The starting design is an antibody Fv modelled against an ABC transporter from Alcanivorax hongdengensis, possibly just one domain of it. Its heavy chain supplies most of the interface, with the light chain holding one edge.

Target: MDEAERCHRLAILQRGRLMTEGSPEQLKHELPAVPLLVQTPTPRKAQQVIRDLDGVFSSVQIGASLRVLVTEADRQQTIDQALRRAGINASVAPTDANLEDVFVAATHHQQAREGQPS

Starting Fv: VH: QVQLVESGGVVVQPGGSLRLSCAASGFAFFLPVLHWVRQAPGKGLEWVSLIVNIINIRHYSDSVKGRFTISRDNSKNSLYLQMNSLRTEDTALYYCAKTTYHRGGDYFMDAWGQGTLVTVSS VL: QSVLTQPPSASGTPGQRVTISCSGSSANIGSRSVNWYQHLPGTAPKLLIYSNNNRASGVPDRFSGSKSGTSASLAISGLQSEDEADYYCAAGLSNYRTVFGGGTKLTVL

The two are predicted to dock like this:
Amino acid sequence: MDEAERCHRLAILQRGRLMTEGSPEQLKHELPAVPLLVQTPTPRKAQQVIRDLDGVFSSVQIGASLRVLVTEADRQQTIDQALRRAGINASVAPTDANLEDVFVAATHHQQAREGQPS
Amino acid sequence: QVQLVESGGVVVQPGGSLRLSCAASGFAFFLPVLHWVRQAPGKGLEWVSLIVNIINIRHYSDSVKGRFTISRDNSKNSLYLQMNSLRTEDTALYYCAKTTYHRGGDYFMDAWGQGTLVTVSS
Amino acid sequence: QSVLTQPPSASGTPGQRVTISCSGSSANIGSRSVNWYQHLPGTAPKLLIYSNNNRASGVPDRFSGSKSGTSASLAISGLQSEDEADYYCAAGLSNYRTVFGGGTKLTVL
């Protein structure tokens, strides 16, 4: 059931504007975000700590884990320190990008359209 | 196939203005970091500016801050560089480039255009 | 003057091994990945090596990259005449930025 929903969302992305020019592998490599995996017994509390940190632009809860998209790899240390200061037991590690990360980044961009134009 | 094609390079006087364009195809234009990089005659490559559309970030080298503005039009798959208050040291071949990311590393430029020549002289 | 220091020139004869150094600091090479670009004037620059030691697609096995401390090196074994070009190291910096070395003109004798 969840696999079928994920497959349908990927197919819609391929029919939609997000998938206009790239293969799945190309899109994952073009993503200007570093995906991190946060594993913790308290994912809701962790997400509240993480969401407003500099260089974090999205987080998604998946079970006891968060997938966090950051601007660059050194945000791993920033997140780890913030979680420790908040007393949250967590591990933070890099992970491979997937197509859901691309969809999440594109959806975040649409919600944050108030940014300064150039 | 990924393509980046710059245009708009001409001869212009000091103090003048010029807009460069970079037409892109073969990738999801709105995703990657896009750059302008230049090479002055007899010199090496110099990073100029970048734009990241999905988080609305723009950065500039110190040599161009306040004079140059990077922008993009996603409906036209086009990157732009507006250059104002031009100086003779801005004379260069201007390239656009796109990035890719590889796990455990930093972003790097995997595709480049052929460049467009800007000459700033009296 | 470049943040990353490369020798301005290098040379070798066909079949030889040539290395090109790139010297930086803890603020760049010491904490970041190094990339290498080949540039034939009049053409687009071309990615050779990404993330210190990975060859880009289509790059021959005779090209290799390495990094140690605040320095990086590009090695070209079995030098061929078509390897005559300019070579640039580059390092990532914070906020998606990139800094380039001054470039090395390689001459094949």

Every structure and outcome here comes from a model's prediction, and none from an experiment. Numbering runs sequentially along each chain rather than by an antibody scheme. Binder residues are marked heavy or light, and unmarked ones belong to the target.

CDR-H1 lies against helical residues L18, Q26, L27 and E30. CDR-H2 spans loop residue P32, strand residue F57 and helical H109. CDR-H3 runs past H29 toward D96, with heavy K98 forming a salt bridge to E30. On the other chain, light Y96 rests on P32 and T71, and light R32 pairs with E72. Each trial edits the best design so far, the parent.

Trial 1 is heavy N53→Y + I54→N, both in CDR-H2. The asparagine hydrogen-bonds to H109, and the isoleucine packs on P32, F57 and H109. All told, the variant is predicted to bind more weakly. Heavy Y53 only leans on H109, while heavy N54 touches A105 and bonds to H109 backbone to backbone. That probably fails to repay the lost hydrophobic cover on P32 and F57.

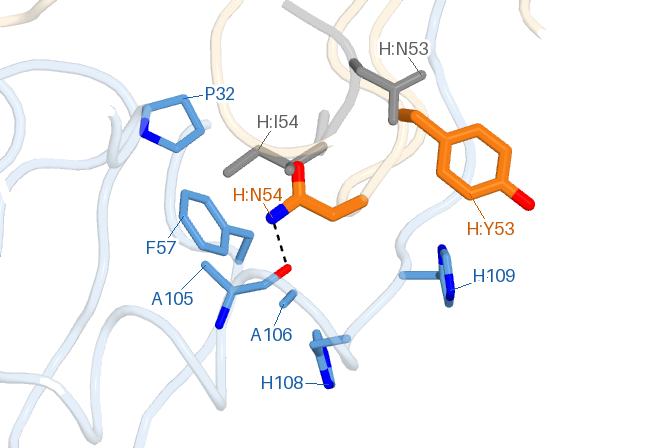
Heavy N53→Y + I54→N near P32, F57, A105 and H109, with old side chains gray, new ones orange and target residues blue. Dashes in these pictures mark polar contacts in a single prediction; the text follows the consensus of the predictions, so the two can differ.

Trial 2 tries heavy F27→H + V33→W + Y101→N. In CDR-H1, the phenylalanine grazes E21, Q26 and E30, and the valine grazes P32. The CDR-H3 tyrosine packs on V34 while its backbone bonds to H29. Seemingly, predicted affinity is far lower than the parent's. The model cannot place this variant reliably, so there are no new contacts to read. A tryptophan might crowd the space beside P32, but that is a guess.

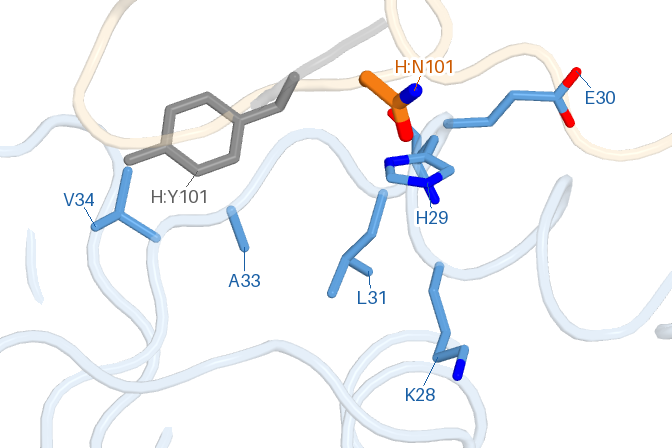
Heavy Y101→N near H29, A33 and V34, with the variant laid onto the parent's pose.

Trial 3 combines heavy G26→E + T100→P with light S94→D. The glycine's backbone bonds to Q26, the threonine packs on H29, and the CDR-L3 serine just brushes E72. With these in place, the binder plausibly binds far worse in the model. No trustworthy pose emerges. Proline could distort the CDR-H3 backbone that holds H29, and the new acids may be unwelcome at a site carrying several glutamates.

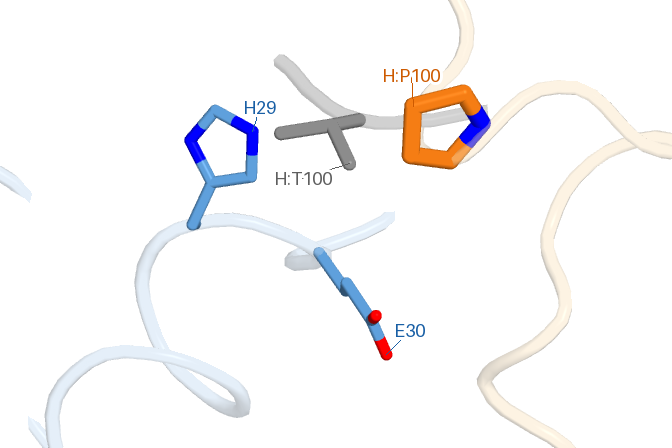
Heavy T100→P beside H29 and E30.

Trial 4 is heavy Y107→W + light S94→N. The CDR-H3 tyrosine packs on P32 and hydrogen-bonds to the backbone of P32, A33 and T71; the serine is marginal to E72. Should the binder carry both edits, its affinity is expected to fall. The pose shifts and heavy W107 finds no stable contact, while light N94 stays marginal. Losing the tyrosine's hydroxyl, or fitting a larger ring, is the likelier cost.

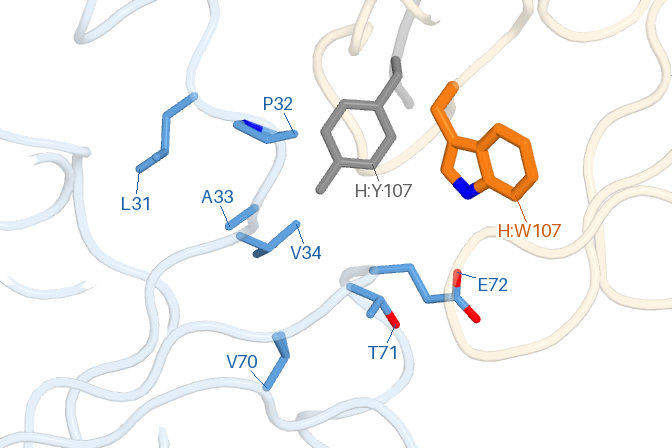
Heavy Y107→W near P32, A33 and T71.

Trial 5 pairs heavy G26→S with light R32→H. The glycine supplies the backbone bond to Q26, and the CDR-L1 arginine the salt bridge to E72. Against the target, the variant is predicted to perform far worse than the parent. Its placement is uncertain. A shorter, mostly neutral histidine is probably a poor partner for E72, though giving the glycine a side chain could also strain CDR-H1.

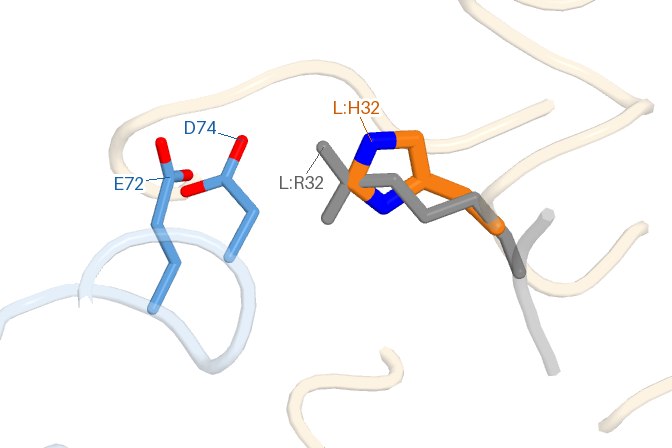
Light R32→H near E72 and D74.

Trial 6 makes heavy N53→D + R103→S. The asparagine bonds to H109. The CDR-H3 arginine bonds to the P94 backbone, packs on T95 and D96, and forms a salt bridge with D96. All told, this variant is predicted to bind more strongly, and it becomes the parent. Heavy D53 both hydrogen-bonds to H109 and packs on it, while heavy S103 hardly reaches D96. A carboxylate may suit the histidine better, and an exposed salt bridge can be worth little, but neither edit is tested alone.

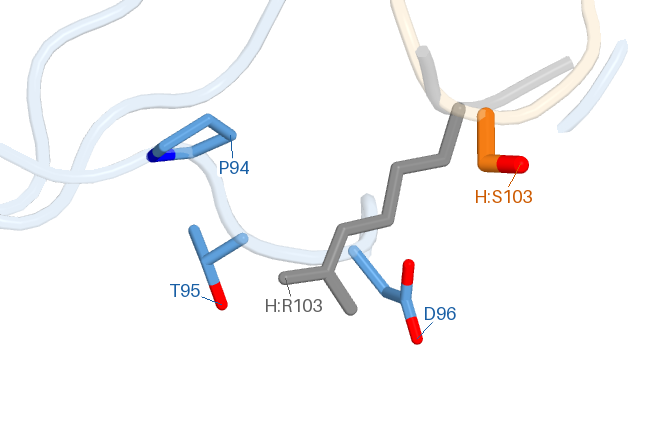
Heavy R103→S beside P94, T95 and D96.

Trial 7 is heavy F30→Y + I55→V. In this parent, the CDR-H1 phenylalanine packs on L18, A106 and H109, and the CDR-H2 isoleucine on F57. The variant's computed affinity appears far lower. Heavy Y30 keeps H109 but trades L18 and A106 for M19, whereas heavy V55 still reaches F57. I suspect the added hydroxyl fits poorly in the ring's largely nonpolar seat.

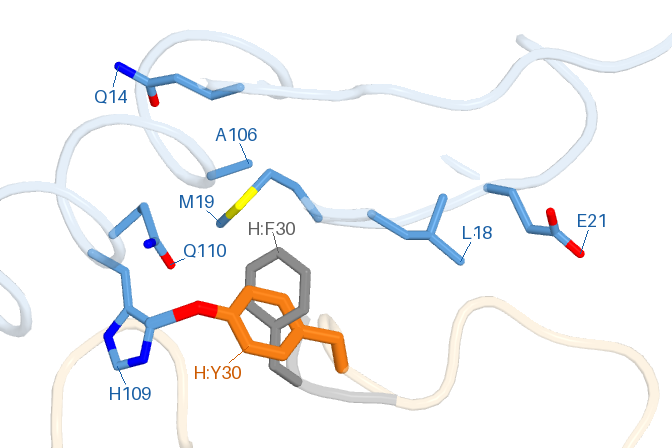
Heavy F30→Y among L18, M19, A106 and H109.

Trial 8 changes CDR-H3 with heavy H102→T + G105→W. The histidine only skims H29, and the glycine V34. With both in place, the modelled binder plausibly binds about the same, so the parent stays. Heavy T102 remains peripheral, but heavy W105 spreads over A33, V34, P35 and A97. The contacts do not explain why that extra packing brings no net gain.

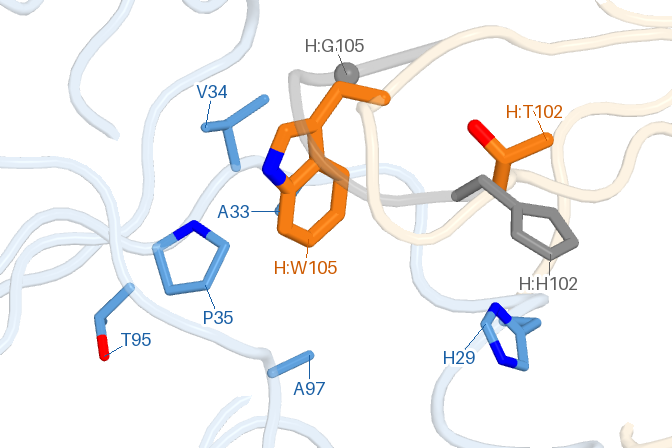
Heavy H102→T + G105→W near H29, A33, V34, P35 and A97.

Trial 9 is heavy V52→P + I55→F, replacing CDR-H2 residues that sit on P32 and F57 respectively. Should the binder carry these, its predicted affinity drops sharply. Heavy F55 covers P32, A33, F57 and T71, but heavy P52 has no lasting contact. Proline may bend the loop unfavorably, or the rigid ring may be too bulky here.

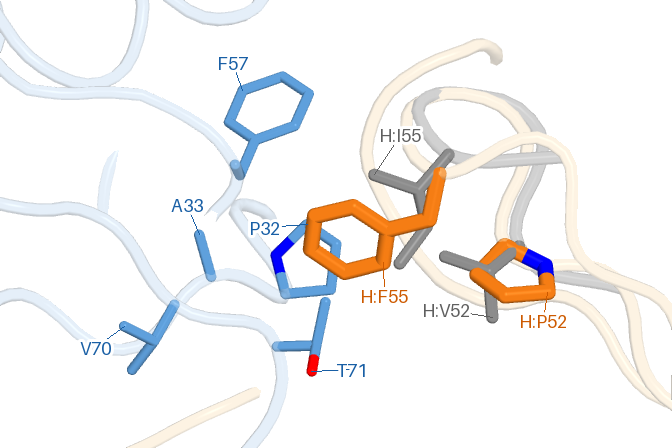
Heavy V52→P + I55→F near P32, A33, F57 and T71.

Trial 10 brings heavy I55→M + T100→L + Y101→H. The isoleucine packs on F57, and the threonine now bonds to the H29 backbone. The tyrosine holds H29 through its own backbone and packs on P32. The variant is predicted to outperform the parent, and all three edits carry forward. Heavy M55 reaches A33 and T71 as well as F57, heavy L100 packs on H29 and E30, and heavy H101 keeps the tyrosine's contacts. Flexible nonpolar side chains plausibly add packing without disturbing the backbone bonds at heavy 101, though the credit cannot be divided.

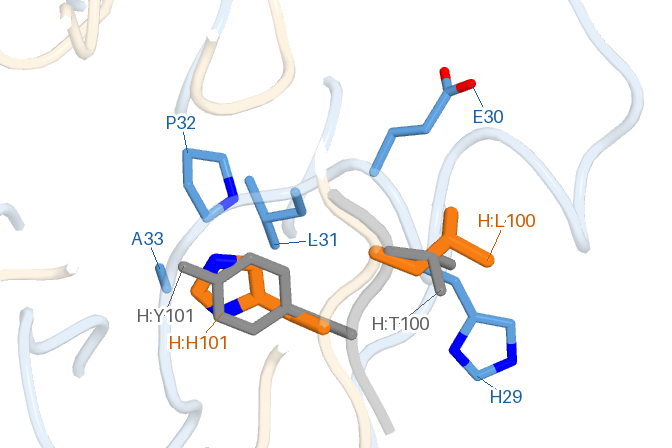
Heavy T100→L + Y101→H beside H29, E30 and P32.

Trial 11 is heavy V33→R + light S94→E. The valine by now packs on P32, and the serine scarcely meets E72. All told, predicted binding is far weaker. Heavy R33 packs on P32 and bonds to the backbone of P32 and T71, while light E94 makes no consistent contact. Burying a large charged group may cost more than those bonds return, and the glutamate may be repelled by E72.

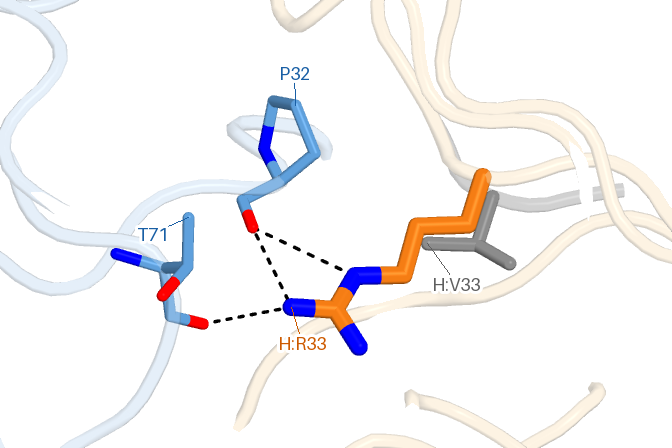
Heavy V33→R beside P32 and T71.

Trial 12 tries heavy P32→A + D53→N + H101→W. The CDR-H1 proline packs on E30, the aspartate engages H109, and the histidine holds H29 and the target's P32. Seemingly, modelled affinity falls far below the parent's. The pose moves, and neither heavy A32 nor heavy N53 keeps a firm contact. Heavy W101 lies along L31 through V34 without the backbone bonds to H29. Since asparagine at heavy 53 did bond to H109 in the starting design, the other edits are likelier causes of the shift.

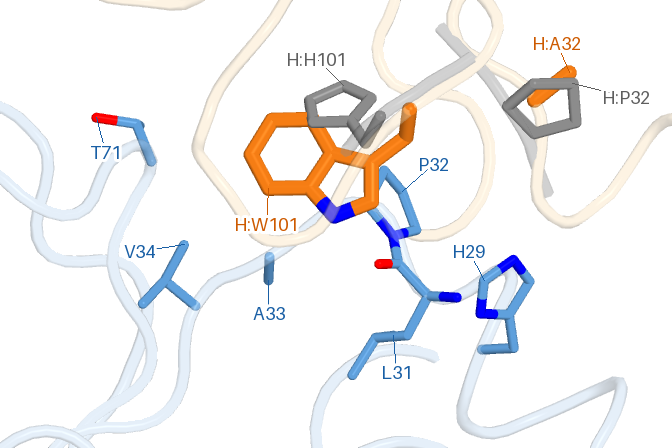
Heavy P32→A + H101→W near H29, L31, P32, A33 and V34, with the parent laid onto the new pose.

Trial 13 is heavy L31→F + P32→Y + H102→D. The CDR-H1 leucine packs on the target's L27, E30 and L31, the proline rests on E30, and the histidine grazes H29. With these edits, the prediction is for far worse binding. Heavy F31 additionally reaches L18, P32 and V102, heavy Y32 hydrogen-bonds to E30, and heavy D102 holds on to nothing. The bond from heavy G26 to Q26 disappears, suggesting that the larger rings push CDR-H1 out of position.

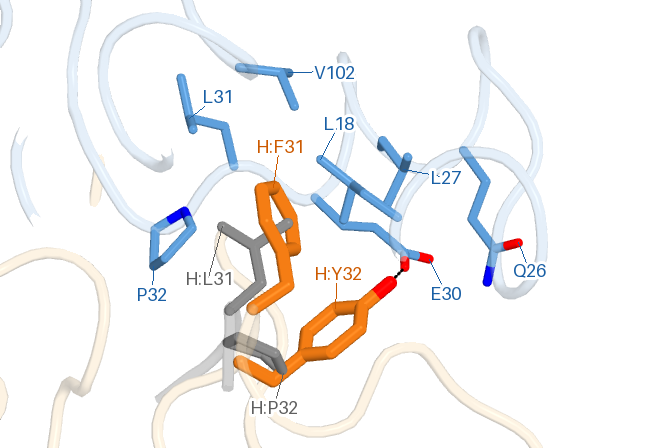
Heavy L31→F + P32→Y near L18, L27, E30 and V102.

Trial 14 makes heavy F30→I + V52→I. The phenylalanine sits against L18, A106 and H109, and the valine against P32. Should the binder carry this pair, affinity is expected to fall steeply. Heavy I52 retains P32, but heavy I30 moves to M19 and T20. As with tyrosine at heavy 30, L18 and A106 are abandoned, so the seat seems to need phenylalanine's shape as well as its hydrophobicity.

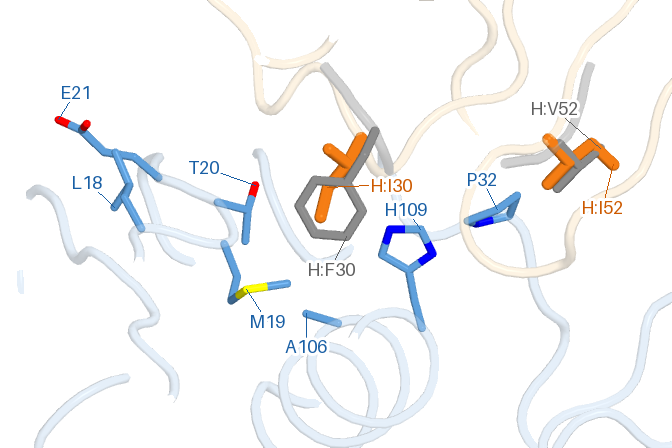
Heavy F30→I + V52→I near L18, M19, T20, P32, A106 and H109.

Trial 15 combines heavy F27→Y + L31→D + G104→R. The phenylalanine lightly touches E21, Q26 and E30, the leucine packs on L27, E30 and L31, and the CDR-H3 glycine skims A73. Against the target, the variant is predicted to do far worse than the parent. The model settles on no dependable arrangement. My main suspect is the aspartate, which would put an acid between leucines and next to E30.

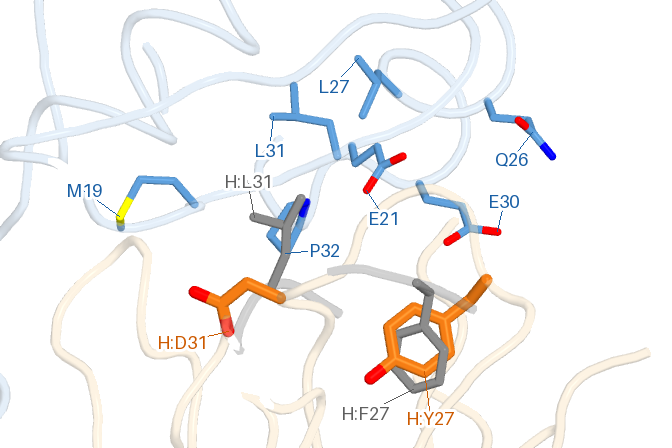
Heavy F27→Y + L31→D near E21, Q26, L27, E30 and L31.

Trial 16 is heavy A28→L + I54→S. The CDR-H1 alanine packs on E21, and the isoleucine on P32 and H109. All told, the variant is computed to bind more weakly. Heavy L28 adds L18 and L27, but heavy F30 loses L18, and heavy S54 only brushes P32, F57 and H109. The leucine may compete with its neighbor, and, as in trial 1, a polar residue seems a poor substitute at heavy 54.

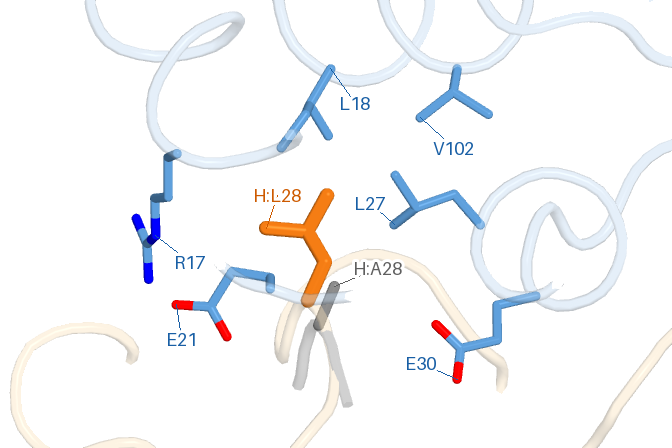
Heavy A28→L beside L18, E21 and L27.

Trial 17 tries heavy F30→E + L31→Q + L100→F. The phenylalanine covers L18, A106 and H109, the first leucine L27, E30 and L31, and the second H29 and E30. Predicted affinity appears far lower than the parent's. No convincing pose is found. Making both hydrophobic CDR-H1 residues polar probably removes a central anchor, which leaves the effect of heavy F100 unknown.

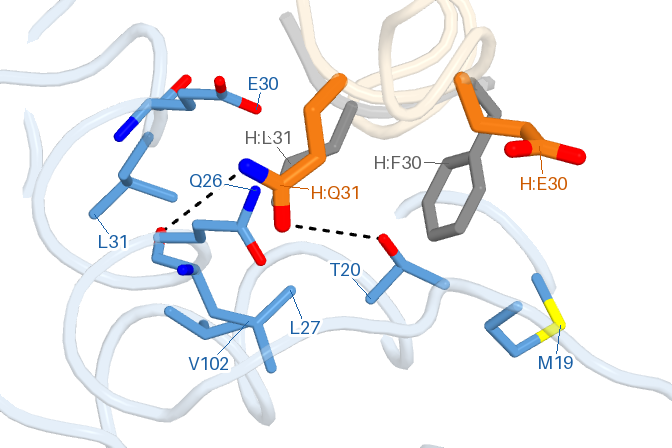
Heavy F30→E + L31→Q near M19, L27, E30 and L31.

The best design overall is the one from trial 10, carrying heavy N53→D + I55→M + T100→L + Y101→H + R103→S. It is predicted to bind far better than the start, and its interface is modelled with confidence.

Final Fv: VH: QVQLVESGGVVVQPGGSLRLSCAASGFAFFLPVLHWVRQAPGKGLEWVSLIVDIMNIRHYSDSVKGRFTISRDNSKNSLYLQMNSLRTEDTALYYCAKTLHHSGGDYFMDAWGQGTLVTVSS VL: QSVLTQPPSASGTPGQRVTISCSGSSANIGSRSVNWYQHLPGTAPKLLIYSNNNRASGVPDRFSGSKSGTSASLAISGLQSEDEADYYCAAGLSNYRTVFGGGTKLTVL

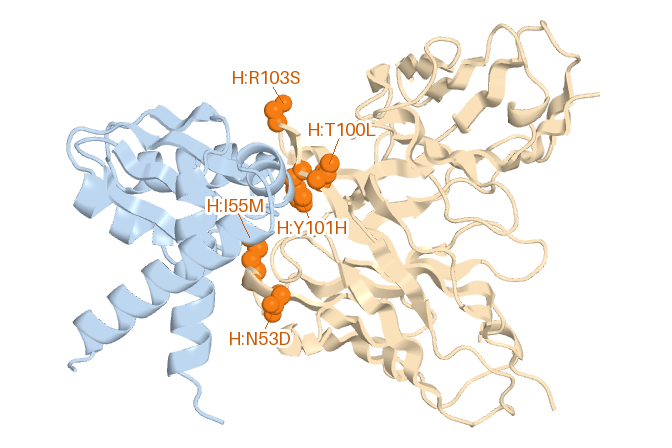
The whole final complex, with the target pale blue, the binder pale orange and side chains that differ from the start as orange spheres.

The predictions favor a fitted hydrophobic core, with the caveat that every trial changes several residues at once. That means phenylalanine at heavy 30 against L18, A106 and H109, and leucine at heavy 31 against L27 and L31. Around the target's P32, they favor valines at heavy 33 and 52, isoleucine at heavy 54 and tyrosine at light 96. A flexible methionine at heavy 55 spans A33, F57 and T71.

Around that core, the favored design offers H109 an aspartate at heavy 53, and meets E30 and E72 with the positive heavy K98 and light R32. It packs heavy L100 on H29, preserves backbone bonds from heavy H101 to H29 and heavy G26 to Q26, and retains heavy P32 and Y107. The salt bridge to D96 appears dispensable, while framework residue heavy R72 sits near the like-charged R113, an untested liability.

The predictions argue against polar replacements at heavy 30, 31 and 54, new prolines at heavy 52 and 100, acids beside E72, and bulky residues at heavy 31 to 33. Added contact area alone does not earn a better prediction, particularly when existing anchors are displaced.